User: The target is a protein with a pyridoxamine 5'-phosphate oxidase N-terminal domain, and the binder is an 87-residue minibinder.

Target sequence: MAKMSKEVMDMFNDQSASKILATLDEKGTVNLAPKGTLSAIDEETIVFADIFGSKTNKNLEKTKKATALSFKFPPAGYQVKGTFQGFQTSGPLFDQFAKNVKEKMKLDVKGVGTIKVEEVFTVNPRDAAKK

Starting binder: GSSFFFFDFDDVDTTFTVRMVLLLAAAKNNPRKQKEFRKFLRKFIKRKRKKGNPKKLRKSILQALAIAIEFGDQDFVEELRDLLAQQ

Folding the sequences together gives this model.
């Protein structure tokens, strides 16, 4: 299994980066959902806060397949693929997200999704050209 | 704590997602692109208002509010809070 480098983790932890979570339904149809809280908590783990999830959540429960993209301009970014591990509804990670979202938005977080990273791809044209 | 960009969208088509994330990526330190993104978000809310589902309308306002707060767009934040209060 590939691990995220510091550059990959930094891209996912960059607040200004554009963040998309891609999921699959049972027929293989892709859903693309903008999820701003996508972030790396260690070299193998991407997390996100679920506030308004719907089709994404159905897909993750059924197929477990997840792809996260984080990118910026000028063009640089990374795609990670992995397996959805479930939603946490308690514990330190959940409490951190829930506190931040409640303070800024007055909204509850339904859960924190966890993705175990299995593959890492650059979408940076310079890095892709090396292959 | 950690600092997060709190936007969370689902049940939107691919065209919306692509345009949203491209405008978001272009808007950092670019007031003209932030103004364009504000117009994009107003259209999103207007479409949800025309659909007539109050819960989906309220959700769309909250989704836009997350972005306005992160950009520090206080005029847009107040606009969205006023709209939310009318719901």
């Amino acid at each position: 299994m590939a691990k995220m480098s510091k550059e990959v983790m930094d891209m996912f932890n960059d607040q200004s980066a554009s963040k998309i979570l891609a999921t699959l339904d049972e027929k293989g149809t892709v859903n693309l959902a903008p999820k701003g809280t996508l972030s790396a908590i260690d070299e193998e783990t991407i997390v996100f806060a679920d506030i308004f999830g719907s089709k994404t959540n159905k897909n993750l429960e059924k197929t477990k397949k997840a792809t996260a993209l984080s990118f910026k301009f000028p063009p640089a970014g990374y795609q990670v693929k992995g397996t959805f591990q479930g939603f946490q509804t308690s514990g330190p990670l959940f409490d951190q997200f829930a506190k931040n979202v409640k303070e800024k938005m007055k909204l509850d977080v339904k859960g924190v999704g966890t993705i175990k990273v299995e593959e890492v791809f650059t979408v940076n044209p310079r890095d892709a050209a090396k292959k | 704590g950690s600092s997060f960009f709190f936007f969370d969208f689902d049940d939107v088509d691919t065209t919306f997602t692509v345009r949203m994330v491209l405008l978001l990526a272009a808007a950092k330190n670019n007031p003209r692109k932030q103004k364009e993104f504000r117009k994009f978000l107003r259209k999103f809310i207007k479409r949800k208002r025309k659909k007539g589902n109050p819960k989906k309308l309220r959700k769309s306002i909250l989704q836009a509010l997350a972005i306005a707060i992160e950009f520090g767009d206080q005029d847009f934040v107040e606009e969205l809070r006023d709209l939310l209060a009318q719901q």

Where do they meet?

Expert: The binder's N-terminal loop runs along target residues P34 to T37 and I51 to T56. Its first helix lies against the target's S18, I20, F71 and F73, and its third against F52, M105 and L107. The structures and binding outcomes discussed here all come from computational prediction, not measurement. Each variant is compared with the template, the best design up to that point.

User: What does D11K/V12Y do to the binder?

Expert: It is predicted to weaken binding greatly, and no reliable bound structure emerges. In the template, D11 hydrogen-bonds to the target's S54 and the backbone of K55, while V12 only grazes the target. Lysine cannot accept those bonds as aspartate does, though the bulky tyrosine may also contribute.

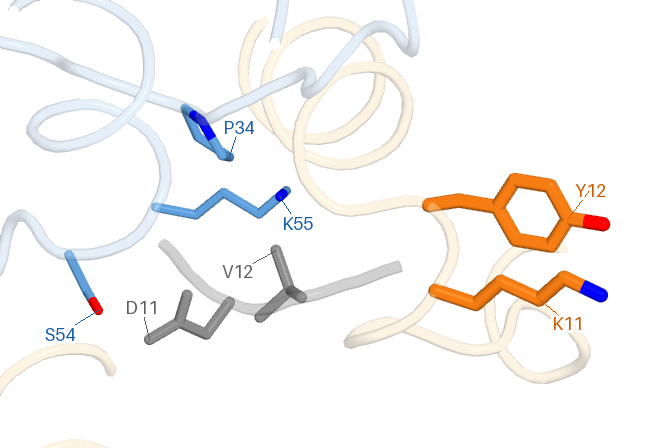
D11K/V12Y overlaid on the template's pose near target P34, S54 and K55, with old side chains gray, new ones orange and target residues blue. Throughout, dashed lines are the polar contacts of just the one model drawn; the discussion ignores those that don't recur across predictions.

User: What about F7L/T17P?

Expert: The modelled interaction gets much weaker, leaving the binder's position uncertain. F7 lies over the target's P34, K35 and G36, and T17 touches I20, L32 and P34 while hydrogen-bonding to the L32 backbone. Leucine gives up the flat ring, and proline removes a hydroxyl and can distort the first helix. Either could be responsible.

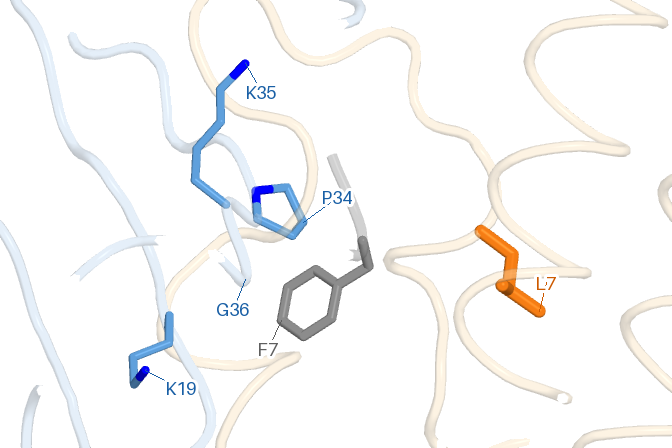
F7L overlaid near target K19, P34, K35 and G36.

User: And F5D/T17A?

Expert: Predicted binding weakens sharply. D5 gains a backbone hydrogen bond with the target's T37, but A17 keeps only the contact with L32, losing threonine's hydrogen bond and its reach to I20 and P34. The binder's F7 also stops resting against target K35 and G36. The smaller residue at 17 is a plausible cause, but it is not tested alone.

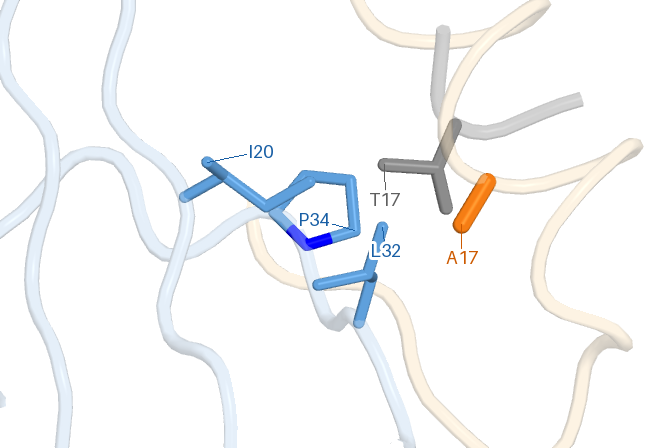
T17A beside target I20, L32 and P34.

User: How does S2Q/D10N fare?

Expert: This pair is predicted to weaken binding severely, with no dependable placement of the binder. S2 bonds to the target's N100 through its backbone, which glutamine could also do. D10 hydrogen-bonds to target N31 and T56 and to the backbone from S54 to T56. Such a pocket suits a carboxylate, so the neutral asparagine is the likelier culprit.

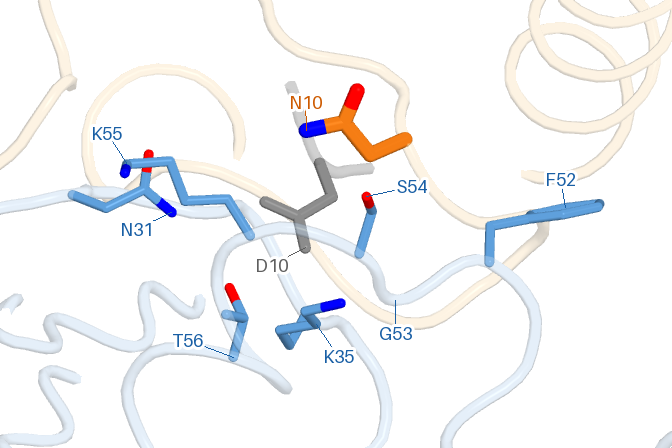
D10N overlaid near target N31 and G53 to T56.

User: What happens with F7Y?

Expert: The modelled interaction gets stronger, and this variant becomes the template. Tyrosine keeps phenylalanine's contacts with the target's P34, K35 and G36, including the backbone hydrogen bond with G36, and adds a hydrogen bond to the backbone of K19. The new hydroxyl probably explains the gain, outweighing a lost contact between binder A25 and target F73.

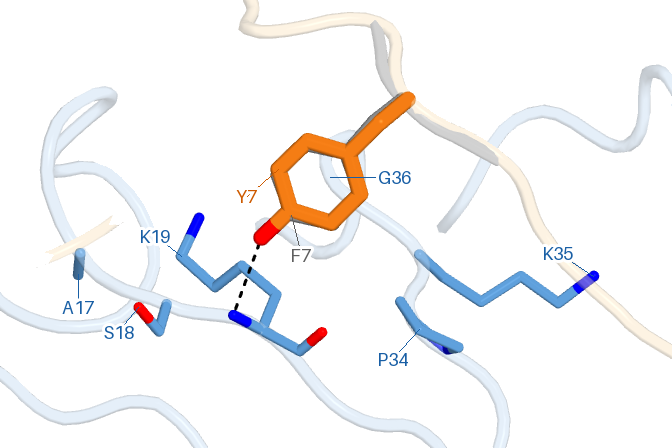
F7Y among target K19, P34, K35 and G36.

User: What does D8F do?

Expert: It is predicted to weaken binding drastically, and no trustworthy complex forms. D8 makes a salt bridge with the target's K35 and hydrogen-bonds to the backbone of I51 and F52. Phenylalanine can do neither, which suggests that these polar interactions matter more than aspartate's closeness to the like-charged target D50.

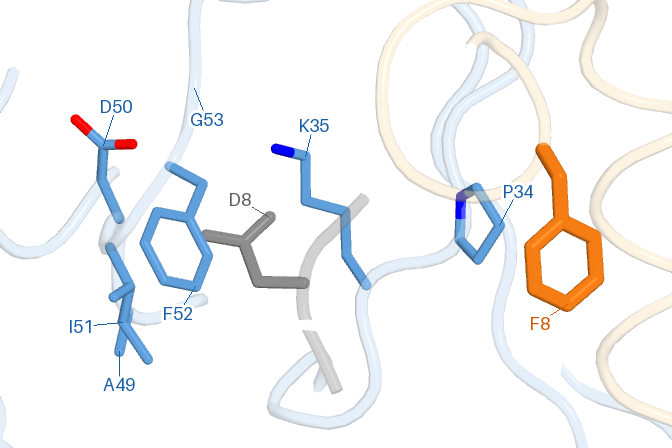
D8F overlaid near target K35, D50, I51 and F52.

User: How about F6L/A26R?

Expert: Together they are predicted to strengthen binding, so both enter the template. L6 keeps the old ring's contacts with the target's N100, V101 and K104 but gives up T37 and M105. R26 reaches target F73, where alanine had no steady contact, and the backbone of binder F4 gains hydrogen bonds to target N100 and K104. Leucine may let the loop settle differently, and arginine can lie well against an aromatic ring, but the credit cannot be divided.

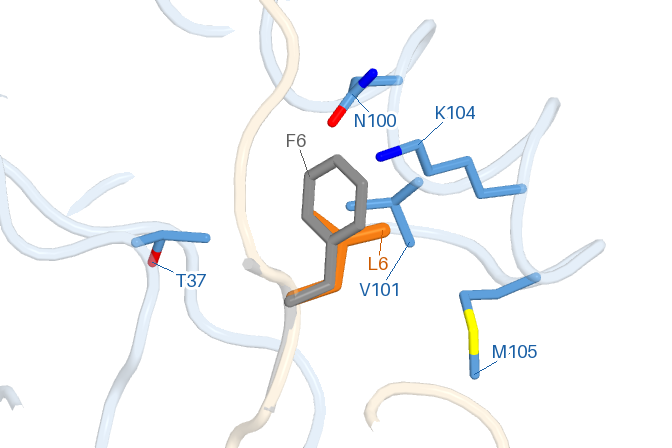
F6L beside target T37, N100, V101, K104 and M105.

User: And I69V?

Expert: Predicted binding is essentially unchanged, and the template keeps isoleucine. I69 only brushes the target's K104 and M105, and valine brushes K104 alone. At the edge of the interface, one methyl group appears to matter little.

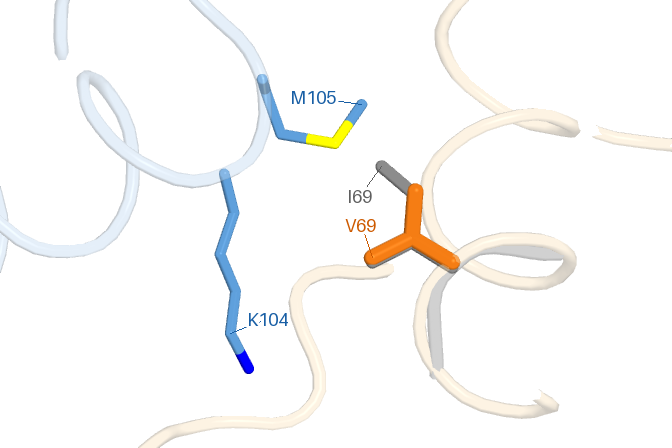
I69V near target K104 and M105.

User: What comes of L6N/D8F?

Expert: The modelled interaction gets far weaker. The binder moves to a different pose, where neither new residue holds a steady contact. L6 no longer lies against the target's N100, V101 and K104, and the bonds from D8 to target K35, I51 and F52 are gone. D8F is already damaging alone, so this says little about asparagine at 6.

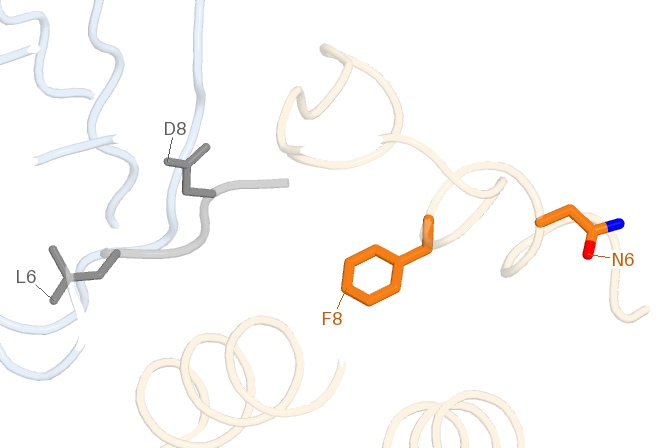
L6N/D8F, with the old binder laid onto the variant's pose and no target residue near enough to draw.

User: What about D8I/L62A?

Expert: These changes are predicted to weaken binding greatly, and the binder finds no convincing position. Isoleucine cannot replace the salt bridge and hydrogen bonds of D8. Alanine also shortens L62, which rests against the target's F52 and L107, so a loss of hydrophobic contact may add to the effect.

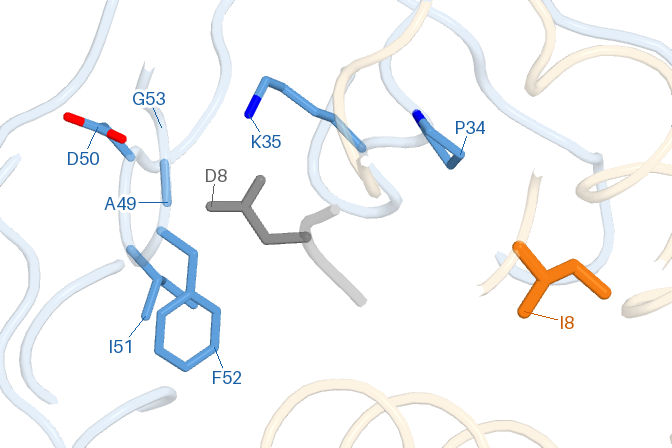
D8I overlaid near target K35, D50, I51 and F52.

User: How does Y7W/E36Y do?

Expert: Binding is predicted to be much weaker, with no reliable bound arrangement. Tryptophan is larger than Y7 and lacks the hydroxyl that can reach the target's K19 backbone, so it may fit poorly over P34 to G36. The binder's E36 has no steady target contact, though replacing it could affect the fold.

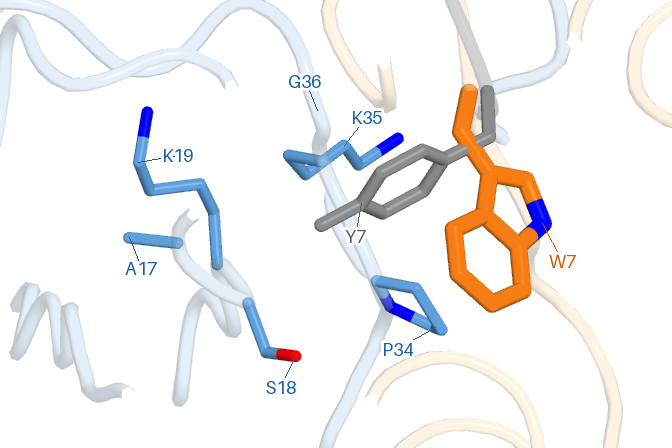
Y7W near target K19, P34, K35 and G36.

User: And D10R/V21I?

Expert: The modelled interaction weakens severely, and the pose becomes uncertain. Arginine brings a long, positive side chain to the pocket where D10 bonds with the target's N31 and S54 to T56. That seems more disruptive than adding a methyl group to V21, beside target I20, P34 and F71, although the effects are not separated.

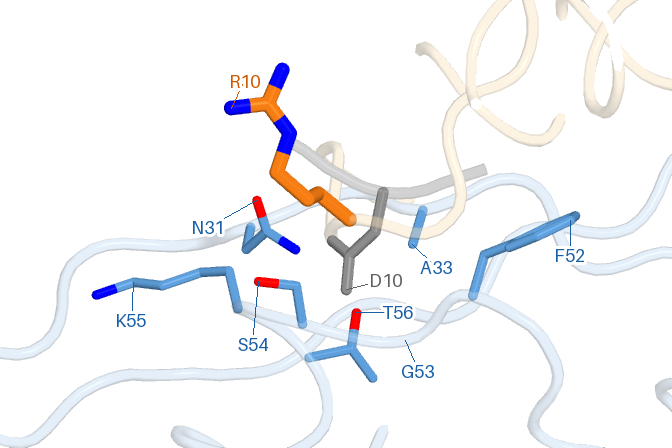
D10R overlaid near target N31 and G53 to T56.

User: What does F5G/V21E do?

Expert: It is predicted to strengthen binding, and the template takes both changes. E21 keeps valine's contacts with the target's I20, P34 and F71 and its backbone bond to S18, while adding side-chain hydrogen bonds to S18 and the K19 backbone. G5 loses the backbone bonds F5 made with target Q15 and T37, and binder F4 loses its own to target N100 and K104, while binder L6 gains contact with target M105. Glutamate's new bonds are an appealing explanation, but glycine's flexibility may also help.

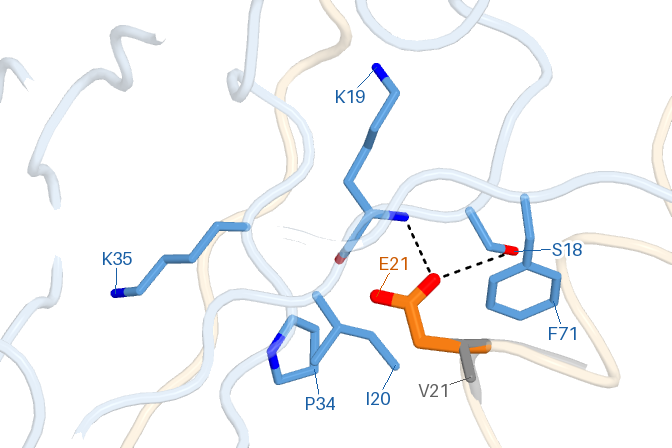
V21E among target S18, K19, I20, P34 and F71.

User: What happens with L6K/K28M?

Expert: Predicted binding becomes far weaker, and no dependable complex results. L6 sits against the target's K104 and M105, so lysine would put a positive charge beside another and reduce the hydrophobic surface. Binder K28 touches target S16, and its replacement may contribute too.

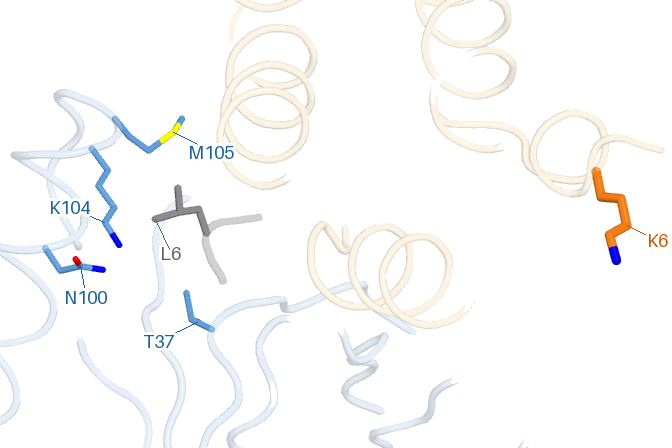
L6K overlaid near target T37, N100, K104 and M105.

User: How about F9S?

Expert: The modelled interaction gets much weaker, leaving the binder without a well-defined position. F9 rests against the target's P34, and its backbone hydrogen-bonds to P34 and K35. Serine could in principle keep those bonds, so the ring probably matters, by covering the proline or holding the loop in shape.

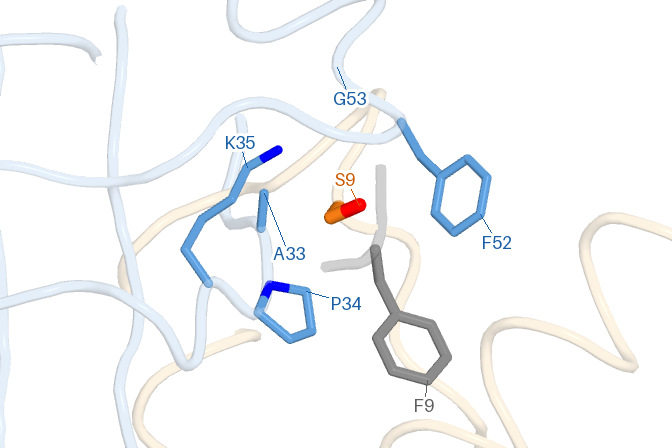
F9S overlaid near target A33, P34, K35 and F52.

User: And S2G/D8R?

Expert: A large weakening of binding is predicted, with no credible pose. S2 now only skims the target's Q15, so it has little contact to lose. Arginine at 8 reverses the charge facing target K35, and although target D50 is nearby, it apparently offers no substitute for aspartate's interactions.

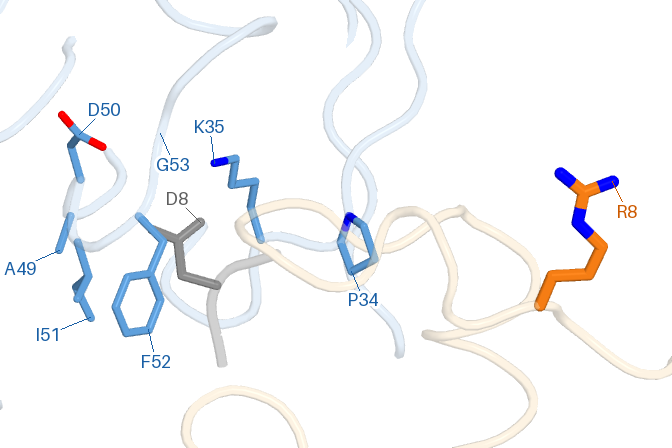
D8R overlaid near target K35, D50, I51 and F52.

User: What about D8L/A25Q?

Expert: This variant is predicted to weaken binding greatly, and its placement is unreliable. Leucine is close to aspartate in shape but cannot make its bonds to the target's K35, I51 and F52. Glutamine may also crowd the spot where A25 meets target F71 and F73.

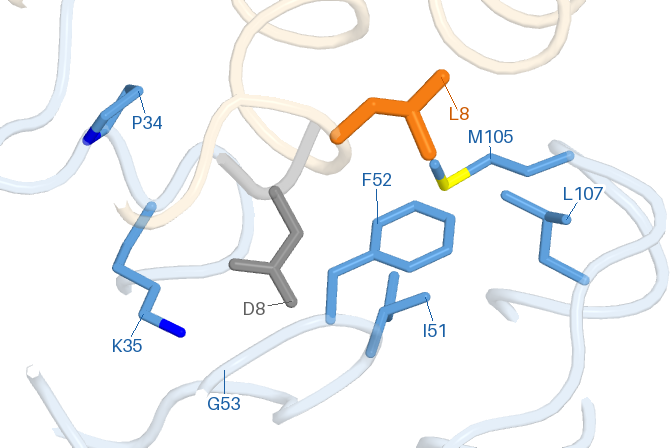
D8L near target K35, I51 and F52.

User: Which design comes out best overall?

Expert: The template carrying F5G/F6L/F7Y/V21E/A26R. Its predicted binding is far stronger than the starting design's, and its interface is modelled with confidence.

Final sequence: GSSFGLYDFDDVDTTFTVRMELLLARAKNNPRKQKEFRKFLRKFIKRKRKKGNPKKLRKSILQALAIAIEFGDQDFVEELRDLLAQQ

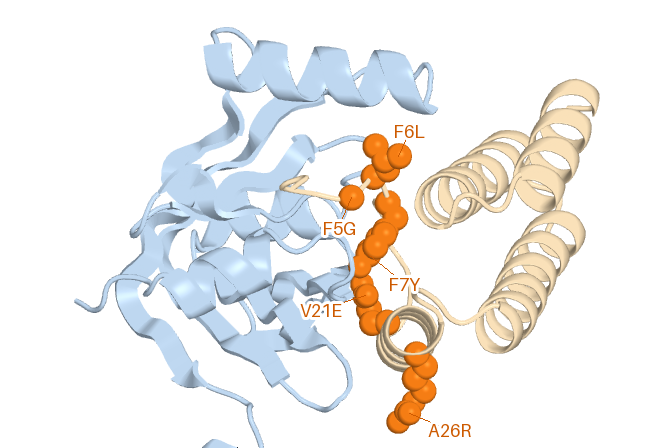
The final complex, with the target pale blue, the binder pale orange and side chains that differ from the start as orange spheres.

User: So what does this target want from a binder?

Expert: The predictions favor an interface carried by binder positions 7 to 11. They favor tyrosine at 7, covering target P34 to G36 and bonding to the K19 backbone, aspartate at 8 for target K35 and the I51 and F52 backbone, and phenylalanine at 9 against target P34. Aspartates at 10 and 11 suit the target's S54 to T56 stretch, although that evidence comes from paired changes.

Around this core, also judging from pairs, they favor leucine at 6 against target K104 and M105, threonine at 17 by target L32, glutamate at 21 for target S18 and K19, and arginine at 26 against target F73, with glycine accepted at 5. The third helix covers target F52, M105 and L107, largely with nonpolar side chains, and position 69 tolerates valine.

The predictions most clearly disfavor replacing D8 with a hydrophobic or positive residue, or shrinking F9 to serine. Less certainly, they argue against removing the negative charge at 10 or 11, leucine or tryptophan at 7, alanine or proline at 17, and lysine at 6.